# An antibody Fv against a Neisseriaceae dioxygenase

Target, a dioxygenase from Neisseriaceae (possibly one domain of it): MNELLEVIKTESVGTVEETLDFFLYECSLDEAPTIEEVKLWRDELDKRGGKFIRLSAICQKWLDEEIQ

Starting Fv, numbered sequentially along its heavy (H:) and light (L:) chains: VH: QVQLQHSGGGLEQPGGSLRISCAASGFTEPPPLSSWVRQAPGKGLQWVSTIFILIPRIHYADSVRGRFTVSRDTSKNMVYLQMNSLRVEDTALYYCVKRRNRDYFWGQGTLVTVSS VL: DIQMTQSPATLSVSPGETVTLSCRASQSVSKHLAWYRHKAGQAPMILVSGASNRASGAPARFSGSGYGTEFTLTITSLQSEDFAVYYCLQSKNLIYTFGQGTKVEVK

Predicted starting complex, target first:
């Protein structure tokens, strides 16, 4: 979903963390999150670097759980 | 310390309009999710609407869709519920609910009474 | 909207007992289910989110389980503050639906 990707790309680390936590573990959108979308989120967080690396790891943990 | 303050409730006639609001303070960052939940006298909890303020997604329960509108003022950390075409069955205690760190924070509610 | 049906409607029990409350969804909500306790005169308190994740501040005696259409909340060693109404809430697609509630009352 383009709107969530824009949040991932542009918002503060705290806001991105809340958004990831909610949409990965609390609420599911039919249009998101797919495995391919979460991979895009992980890659964008890797690009942002710094404090976002921990958040990229949250995406990777979710992806690892979905592969099981 | 987190506080959710309600304002705007009161008495209105069927067909009338009323706006209620929720002011948030004490959050280190604005919570991205806001919901309105109501409880009619002697009834259970009923979800009314949810806004995820970071994307243009607002959702309403079928019973209020087309009559109620959620809006926000991010500069004041305020969320509003505009209630039009009020019906007697809209009489309820209306709660503002916000999410942060897997916790949900509930205001104390504001009473809306719709009667002739 | 997805309909949520709770059972039993009322449960009469003594302090210290273990109780199990049920919630059924009209269609799958995956793991996207929360449990609330609502005591008269107070705001509702979240106990469990994501079907089985105990909320911060919720006592350890609360546990949730389930996936898809059937969910349970278990309260071990019921305390005086647990005599209240319990609601399940589905949160799929930002469209929320509460169950009608289960009243837990003292026998």
């Amino acid at each position: 979903m383009n709107e969530l990707l824009e949040v991932i790309k542009t918002e503060s680390v705290g806001t991105v963390e809340e958004t990831l936590d909610f949409f990965l573990y609390e609420c599911s959108l039919d249009e998101a999150p797919t495995i391919e979308e979460v991979k895009l989120w992980r890659d964008e967080l890797d690009k942002r670097g710094g404090k976002f690396i921990r958040l990229s790891a949250i995406c990777q943990k979710w992806l690892d759980e979905e592969i099981q | 310390q987190v506080q959710l303050q309600h304002s705007g409730g009161g008495l209105e006639q069927p067909g009338g309009s009323l706006r209620i609001s929720c002011a948030a303070s004490g959050f280190t960052e604005p919570p991205p999710l806001s919901s309105w939940v109501r409880q009619a006298p002697g009834k259970g909890l009923q979800w009314v609407s949810t806004i995820f303020i970071l994307i243009p997604r607002i959702h309403y329960a079928d019973s209020v869709r087309g009559r109620f509108t959620v809006s926000r003022d991010t500069s004041k950390n305020m969320v509003y519920l505009q209630m039009n075409s009020l019906r007697v069955e809209d009489t309820a205690l209306y709660y503002c609910v916000k999410r942060r760190n897997r916790d949900y924070f509930w205001g104390q509610g504001t009473l809306v009474t719709v009667s002739s | 909207d997805i309909q949520m049906t709770q059972s039993p409607a009322t449960l009469s029990v003594s302090p210290g007992e273990t109780v199990t409350l049920s919630c059924r969804a009209s269609q799958s909500v995956s793991k996207h289910l929360a449990w609330y306790r609502h005591k008269a005169g107070q705001a509702p308190m979240i106990l469990v989110s994501g079907a089985s994740n105990r909320a911060s501040g919720a006592p350890a005696r609360f546990s949730g389980s389930g996936y898809g259409t059937e969910f349970t909340l278990t309260i071990t060693s019921l305390q005086s503050e647990d005599f209240a109404v319990y609601y399940c809430l589905q949160s799929k697609n930002l469209i929320y639906t509460f169950g009608q509630g289960t009243k837990v009352e003292v026998k």

All structures and binding outcomes here are computed predictions, not measurements.

## The heavy-chain loops and light-chain contacts

Q: H:Glu29 hydrogen-bonds to target Ser12 and Thr15, H:Phe52 rests on target Thr19, Phe22 and Phe23, and L:Ser91 bonds to the target's Glu26 backbone. Should H:Glu29Ile + H:Phe52Leu + L:Ser91Glu be considered a gain-of-binding design?

A: No, predicted binding falls sharply, and no reliable pose emerges. Lost hydrogen bonds, reduced aromatic contact or a new negative charge near Glu26 could each contribute.

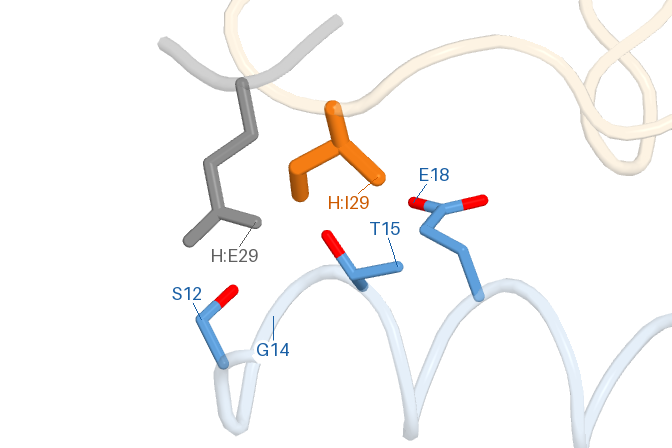
H:Glu29Ile beside target Ser12, Gly14, Thr15 and Glu18, with the old side chain gray, the new one orange and target residues blue. Here and below, any dashes link polar atoms that lie close in one sampled model; some don't hold up in repeat predictions, and the text doesn't count them.

Q: H:Leu54 touches target Val7, H:Arg102 forms a salt bridge with target Asp21, and L:His32 lies along target Glu26 to Ser28. Does H:Leu54Met + H:Arg102Leu + L:His32Leu hold onto the target as well as before?

A: No, it is predicted to hold on far less well, and its placement is uncertain. The leucines can supply neither the salt bridge nor histidine's hydrogen bond to the Glu26 backbone, which may explain the drop.

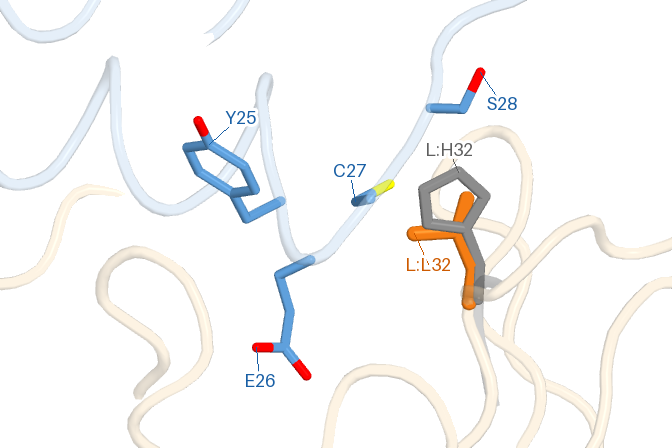
L:His32Leu, laid onto the earlier design's pose, near target Tyr25, Glu26, Cys27 and Ser28.

Q: H:Ile55 sits against target Glu3 and Leu4, the H:Asn101 backbone bonds to target Glu18, and H:Glu29 has its bonds to Ser12 and Thr15. Does H:Glu29Gly + H:Ile55Leu + H:Asn101Ser reduce binding?

A: Yes, predicted binding is reduced. Glycine gives up the side-chain bonds, but without a dependable pose no single replacement can be blamed.

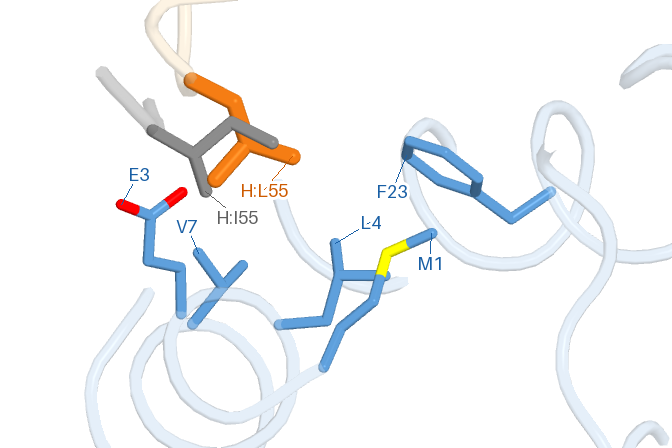
H:Ile55Leu with target Met1, Glu3, Leu4, Val7 and Phe23.

Q: H:Asn101 reaches target Glu18 through its backbone. After H:Asn101His alone, does the binder attach better?

A: No, it is expected to attach less well, and the pose is unresolved. Histidine has the same backbone, so its larger ring may be what fits poorly.

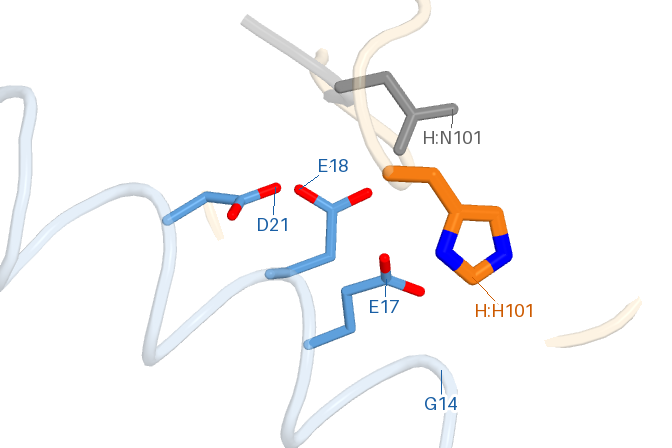
H:Asn101His near target Gly14, Glu17, Glu18 and Asp21.

Q: H:Arg100 leans on target Glu18. Does H:Arg100Lys outperform the current lead, still the starting Fv?

A: No, they are predicted to perform alike, so the lead stays. Lysine only grazes Glu18, and a few light-chain contacts shift. Arginine's packing here appears to add little.

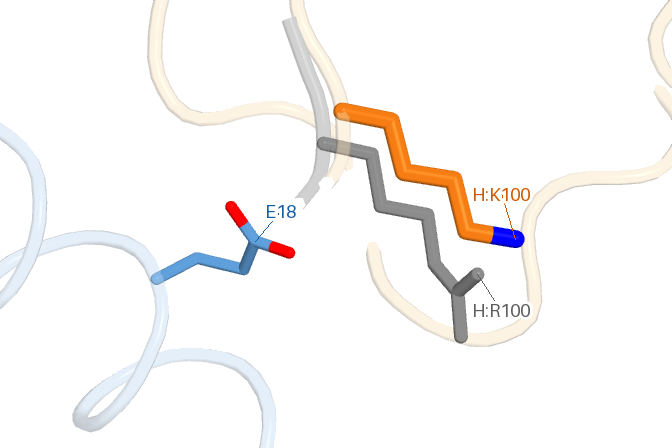
H:Arg100Lys beside target Glu18.

Q: H:Arg99 forms salt bridges with target Glu18, Asp21 and Glu26 and touches target Phe22. Should H:Arg99Lys be considered a gain-of-binding design?

A: No, it loses predicted binding and has no trustworthy pose. Charge alone seems insufficient: arginine's broad guanidinium group can engage several carboxylates more readily than lysine's single amine.

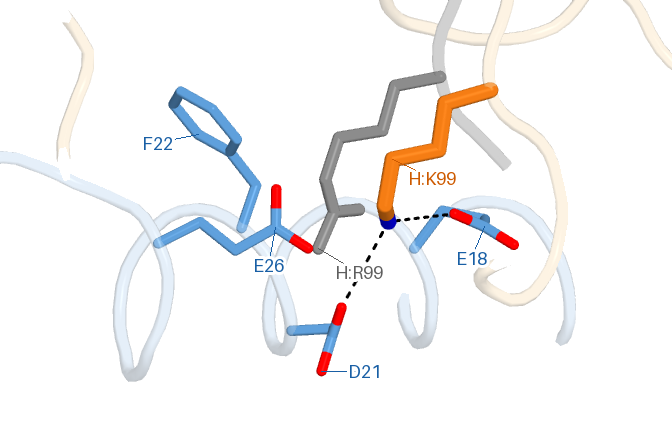
H:Arg99Lys among target Glu18, Asp21, Phe22 and Glu26.

## CDR-L3 and the heavy-chain loops

Q: H:Asn101 bonds to target Glu18, L:Ser91 bonds to the target's Glu26 backbone, and L:Ile95 has no steady contact. Does H:Asn101Ser + L:Ser91Trp + L:Ile95Pro hold on as well as before?

A: Yes, and the prediction is even better, making this the current lead. H:Ser101 adds a side-chain bond to Glu18, L:Trp91 keeps the Glu26 bond, and H:Phe52 and H:His59 reach target Glu31, although H:Arg99 loses its bridge to Glu26. L:Pro95 stays off the target but may stiffen its loop. The same serine appeared in a weaker design, so credit belongs to the combination.

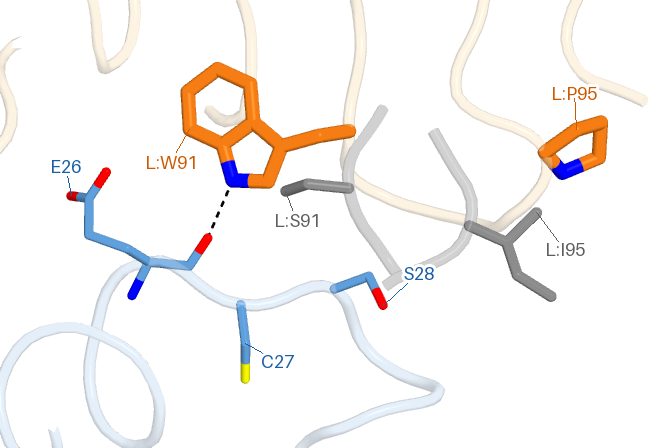
L:Ser91Trp + L:Ile95Pro with target Glu26, Cys27 and Ser28.

Q: H:Glu29 still bonds to target Ser12 and Thr15, H:Leu33 meets target Phe22, and H:Arg57 now lies against target Met1. Does H:Glu29Gln + H:Leu33Ile + H:Arg57Lys reduce binding?

A: Yes, predicted binding drops steeply. No credible pose is available to explain why, but three conservative replacements can evidently be costly together.

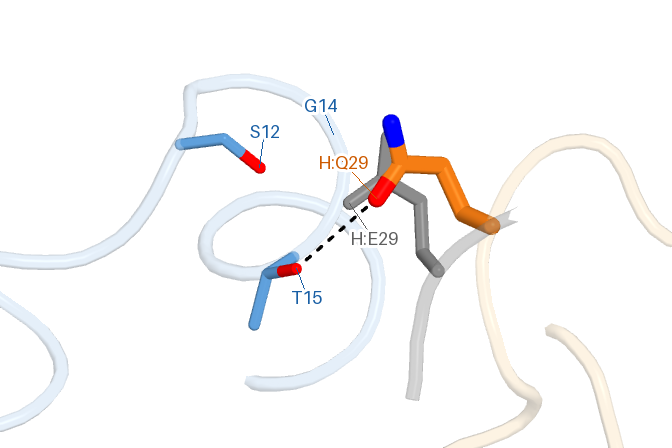
H:Glu29Gln near target Ser12, Gly14 and Thr15.

Q: H:Pro32 rests on target Phe22. After H:Pro32Leu, does the binder attach better?

A: Yes, it is predicted to attach better and becomes the current lead. Leucine touches both Phe22 and target Glu18, while H:Leu54 leaves target Val7 and H:Arg99 stops packing against target Glu26. The longer nonpolar side chain probably covers this helix face more fully, and removing proline may also free the loop.

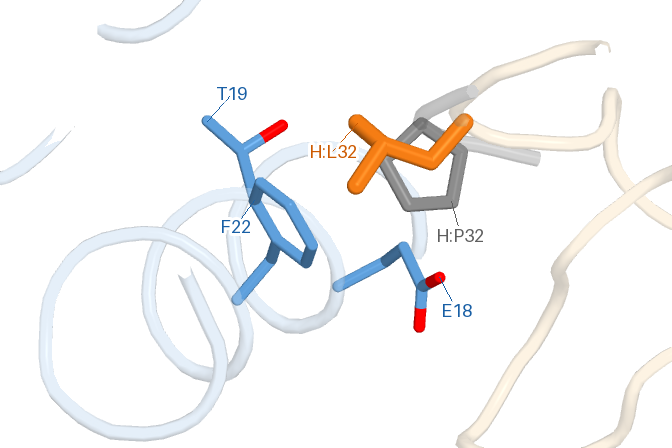
H:Pro32Leu beside target Glu18, Thr19 and Phe22.

Q: H:Pro30 makes no lasting contact, H:Leu32 covers target Glu18 and Phe22, and H:Arg57 now pairs with target Glu3. Does H:Pro30Asp + H:Leu32Tyr + H:Arg57Lys outperform the current lead?

A: No, it underperforms badly in the prediction. Tyrosine extends to target Thr19 and Phe23, but lysine loses the salt bridge, and aspartate brings a negative charge toward an acidic target without finding a partner. Both designs with H:Arg57Lys fare much worse, which casts suspicion on it without isolating it.

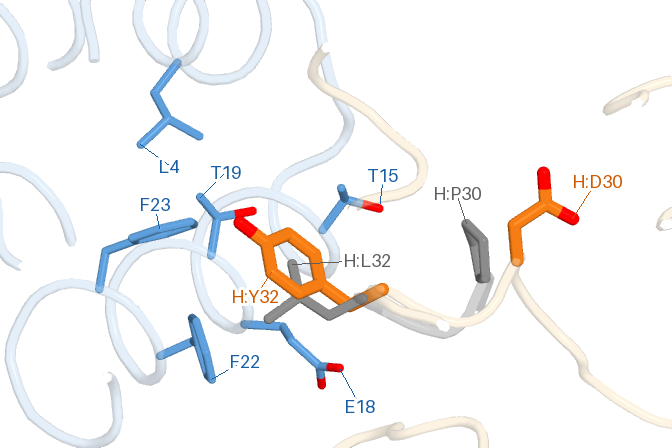
H:Leu32Tyr + H:Pro30Asp with target Leu4, Thr15, Glu18, Thr19, Phe22 and Phe23.

## The light chain at target Cys27 to Glu31

Q: L:His32 bonds to the target's Cys27 backbone, while L:Lys92 and L:Leu94 pack against target Leu29 and Asp30, respectively, and bond to them through their backbones. Should L:His32Tyr + L:Lys92Arg + L:Leu94Tyr be considered a gain-of-binding design?

A: Yes, it gains predicted binding and takes over as the current lead. L:Tyr32 settles against Leu29, and L:Arg92 adds a backbone bond to target Ser28. L:Tyr94 spreads over Ser28, Asp30 and Glu31, hydrogen-bonding to Glu31 as L:Tyr96 lets go of it. H:Arg57 also gains a bridge to Glu31. Tyrosine's ring and hydroxyl plausibly suit this mixed nonpolar and acidic stretch.

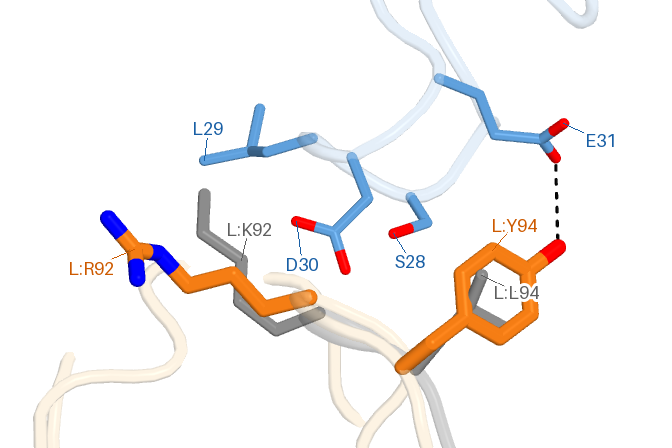
L:Leu94Tyr + L:Lys92Arg along target Ser28, Leu29, Asp30 and Glu31.

## The binder loops along the target helices

Q: H:Glu29 now only brushes target Gly14 and Thr15, H:Ser34 has no steady contact, and H:Ile55 rests on target Glu3 and Leu4. Does H:Glu29Phe + H:Ser34Ala + H:Ile55Leu hold on as well as before?

A: No, it is modelled as holding on less well. H:Phe29 meets target Gly14 and Glu18, H:Leu55 adds target Phe23, and H:Ala34 stays clear. These extra contacts do not explain the decline.

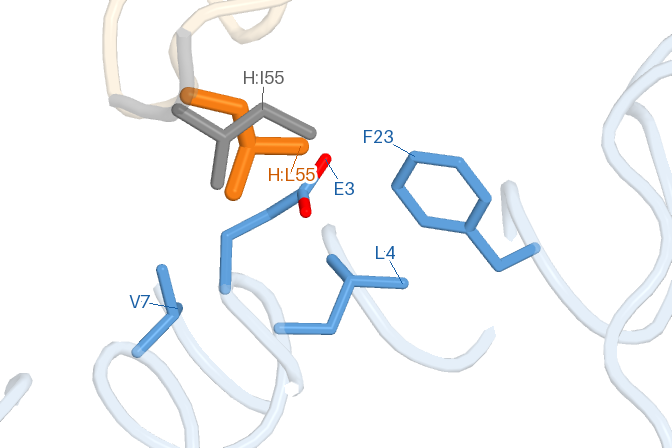
H:Ile55Leu with target Glu3, Leu4, Val7 and Phe23.

Q: H:Glu29 remains at the fringe, H:Phe52 touches target Phe22, Phe23 and Glu31, and L:Tyr32 touches target Leu29. Does H:Glu29Gln + H:Phe52His + L:Tyr32Phe reduce binding?

A: No, predicted binding holds, and the lead is unchanged. H:Gln29 hardly reaches the target. H:His52 trades Phe22 packing for a hydrogen bond to Glu31, perhaps an even exchange. L:Phe32 keeps the Leu29 contact, suggesting that the ring matters more than the hydroxyl.

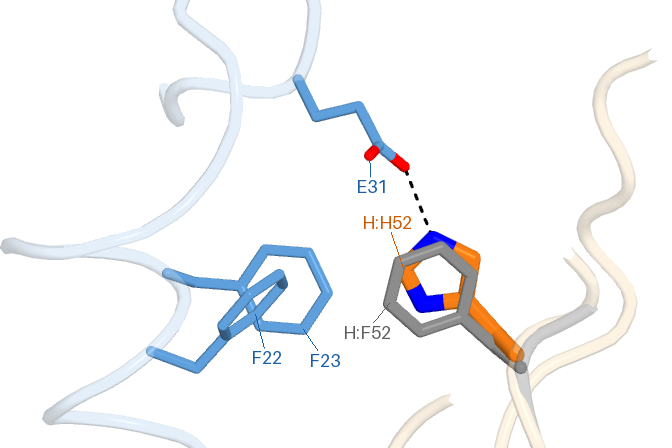
H:Phe52His beside target Phe22, Phe23 and Glu31.

Q: H:Glu29 skims target Gly14 and Thr15, H:Arg100 leans on target Glu18, and L:Val29 has no regular contact. After H:Glu29Tyr + H:Arg100Gly + L:Val29Ile, does the binder attach better?

A: Yes, it is expected to attach better and becomes the current lead. H:Tyr29 lies on Gly14, H:Gly100 makes only glancing contact, and L:Ile29 stays off the target. H:Ser101 gains a hydrogen bond to target Asp21 as H:Arg99 loses its bridge there, and two light-chain hydrogen bonds go. Glycine may let CDR-H3 settle closer, though its effect is not isolated.

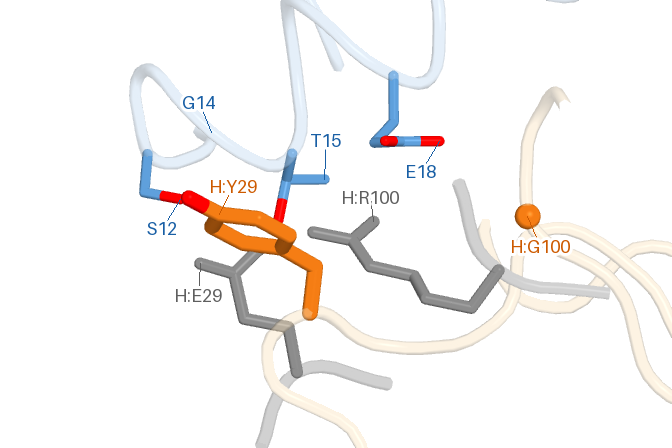
H:Glu29Tyr + H:Arg100Gly near target Ser12, Gly14, Thr15 and Glu18.

## CDR-L3 and CDR-H3 at target Glu18 to Leu29

Q: L:Arg92 packs against target Leu29 and shares a backbone hydrogen bond with it. Does L:Arg92Ile outperform the current lead?

A: No, the two are predicted to perform alike, and arginine stays. Isoleucine keeps both contacts, so the charge seems dispensable here.

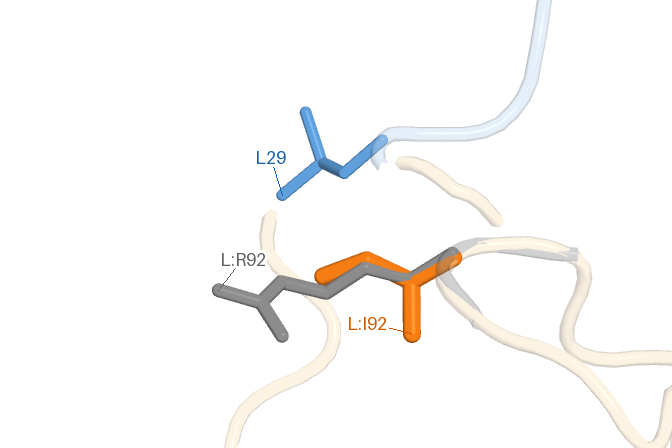
L:Arg92Ile beside target Leu29.

Q: H:Leu32 covers target Glu18, Thr19 and Phe22, H:Gly100 grazes Glu18 and Phe22, and H:Ser101 hydrogen-bonds to Glu18, Asp21 and the Phe22 backbone. Should H:Leu32Thr + H:Gly100Asp + H:Ser101Val be considered a gain-of-binding design?

A: No, it loses predicted binding. Threonine bonds to Glu18 and still touches Phe22 but leaves Thr19, aspartate puts a like charge near Glu18, and valine keeps only the backbone bond. These changes apparently outweigh H:Arg99's renewed bridges to Glu18 and Asp21.

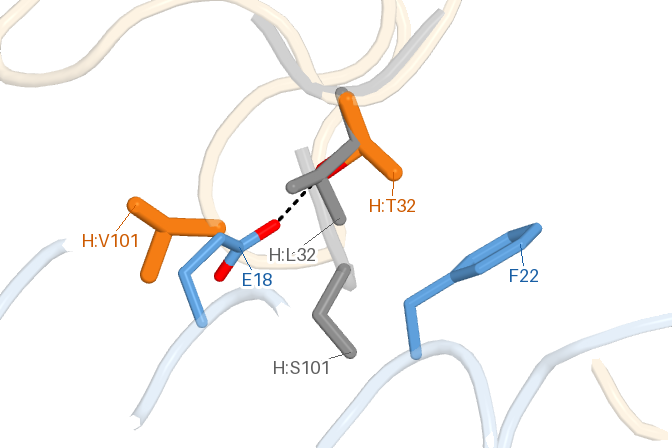
H:Ser101Val + H:Leu32Thr near target Glu18 and Phe22, with the old binder laid onto the new pose.

## What this target wants from a binder

The best design is the lead produced by H:Glu29Tyr + H:Arg100Gly + L:Val29Ile. It also carries H:Pro32Leu + H:Asn101Ser + L:His32Tyr + L:Ser91Trp + L:Lys92Arg + L:Leu94Tyr + L:Ile95Pro. Its interface is modelled with confidence, and its predicted binding is far better than the starting Fv's.

Final sequence: VH: QVQLQHSGGGLEQPGGSLRISCAASGFTYPPLLSSWVRQAPGKGLQWVSTIFILIPRIHYADSVRGRFTVSRDTSKNMVYLQMNSLRVEDTALYYCVKRGSRDYFWGQGTLVTVSS VL: DIQMTQSPATLSVSPGETVTLSCRASQSISKYLAWYRHKAGQAPMILVSGASNRASGAPARFSGSGYGTEFTLTITSLQSEDFAVYYCLQWRNYPYTFGQGTKVEVK

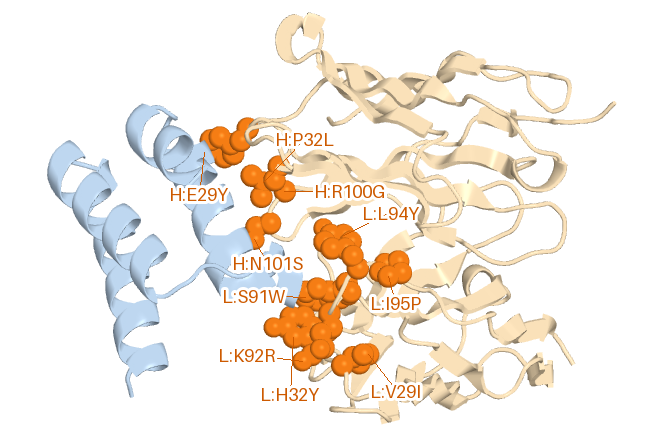
The whole final complex, with the target pale blue, the binder pale orange and side chains that differ from the start as orange spheres.

The predictions favor nonpolar cover for target Phe22 and Phe23, supplied by H:Leu32, H:Leu33 and H:Phe52, with H:Leu54 and H:Ile55 reaching target Val7 and Leu4. The surrounding acids suit arginines and hydrogen-bond donors: H:Arg57 for Glu3 and Glu31, H:Arg102 for Asp21 and Glu26, and a small H:Ser101 for Glu18 and Asp21. H:Arg99 is preferred to lysine in the starting Fv, though it ends up only packing on Phe22.

Along target Glu26 to Glu31, the predictions favor the aromatic L:Trp91 and L:Tyr94, together with CDR-L3 backbone bonds. L:92 accepts arginine or isoleucine, and H:100 needs no long side chain.

The predictions argue against lysine at H:99 and histidine at H:101. Less certainly, since these appear only in combinations, they discourage lysine at H:57, leucine at H:55, the loss of H:Arg102 or the H:Ser101 hydroxyl, and new acidic side chains facing this already acidic surface.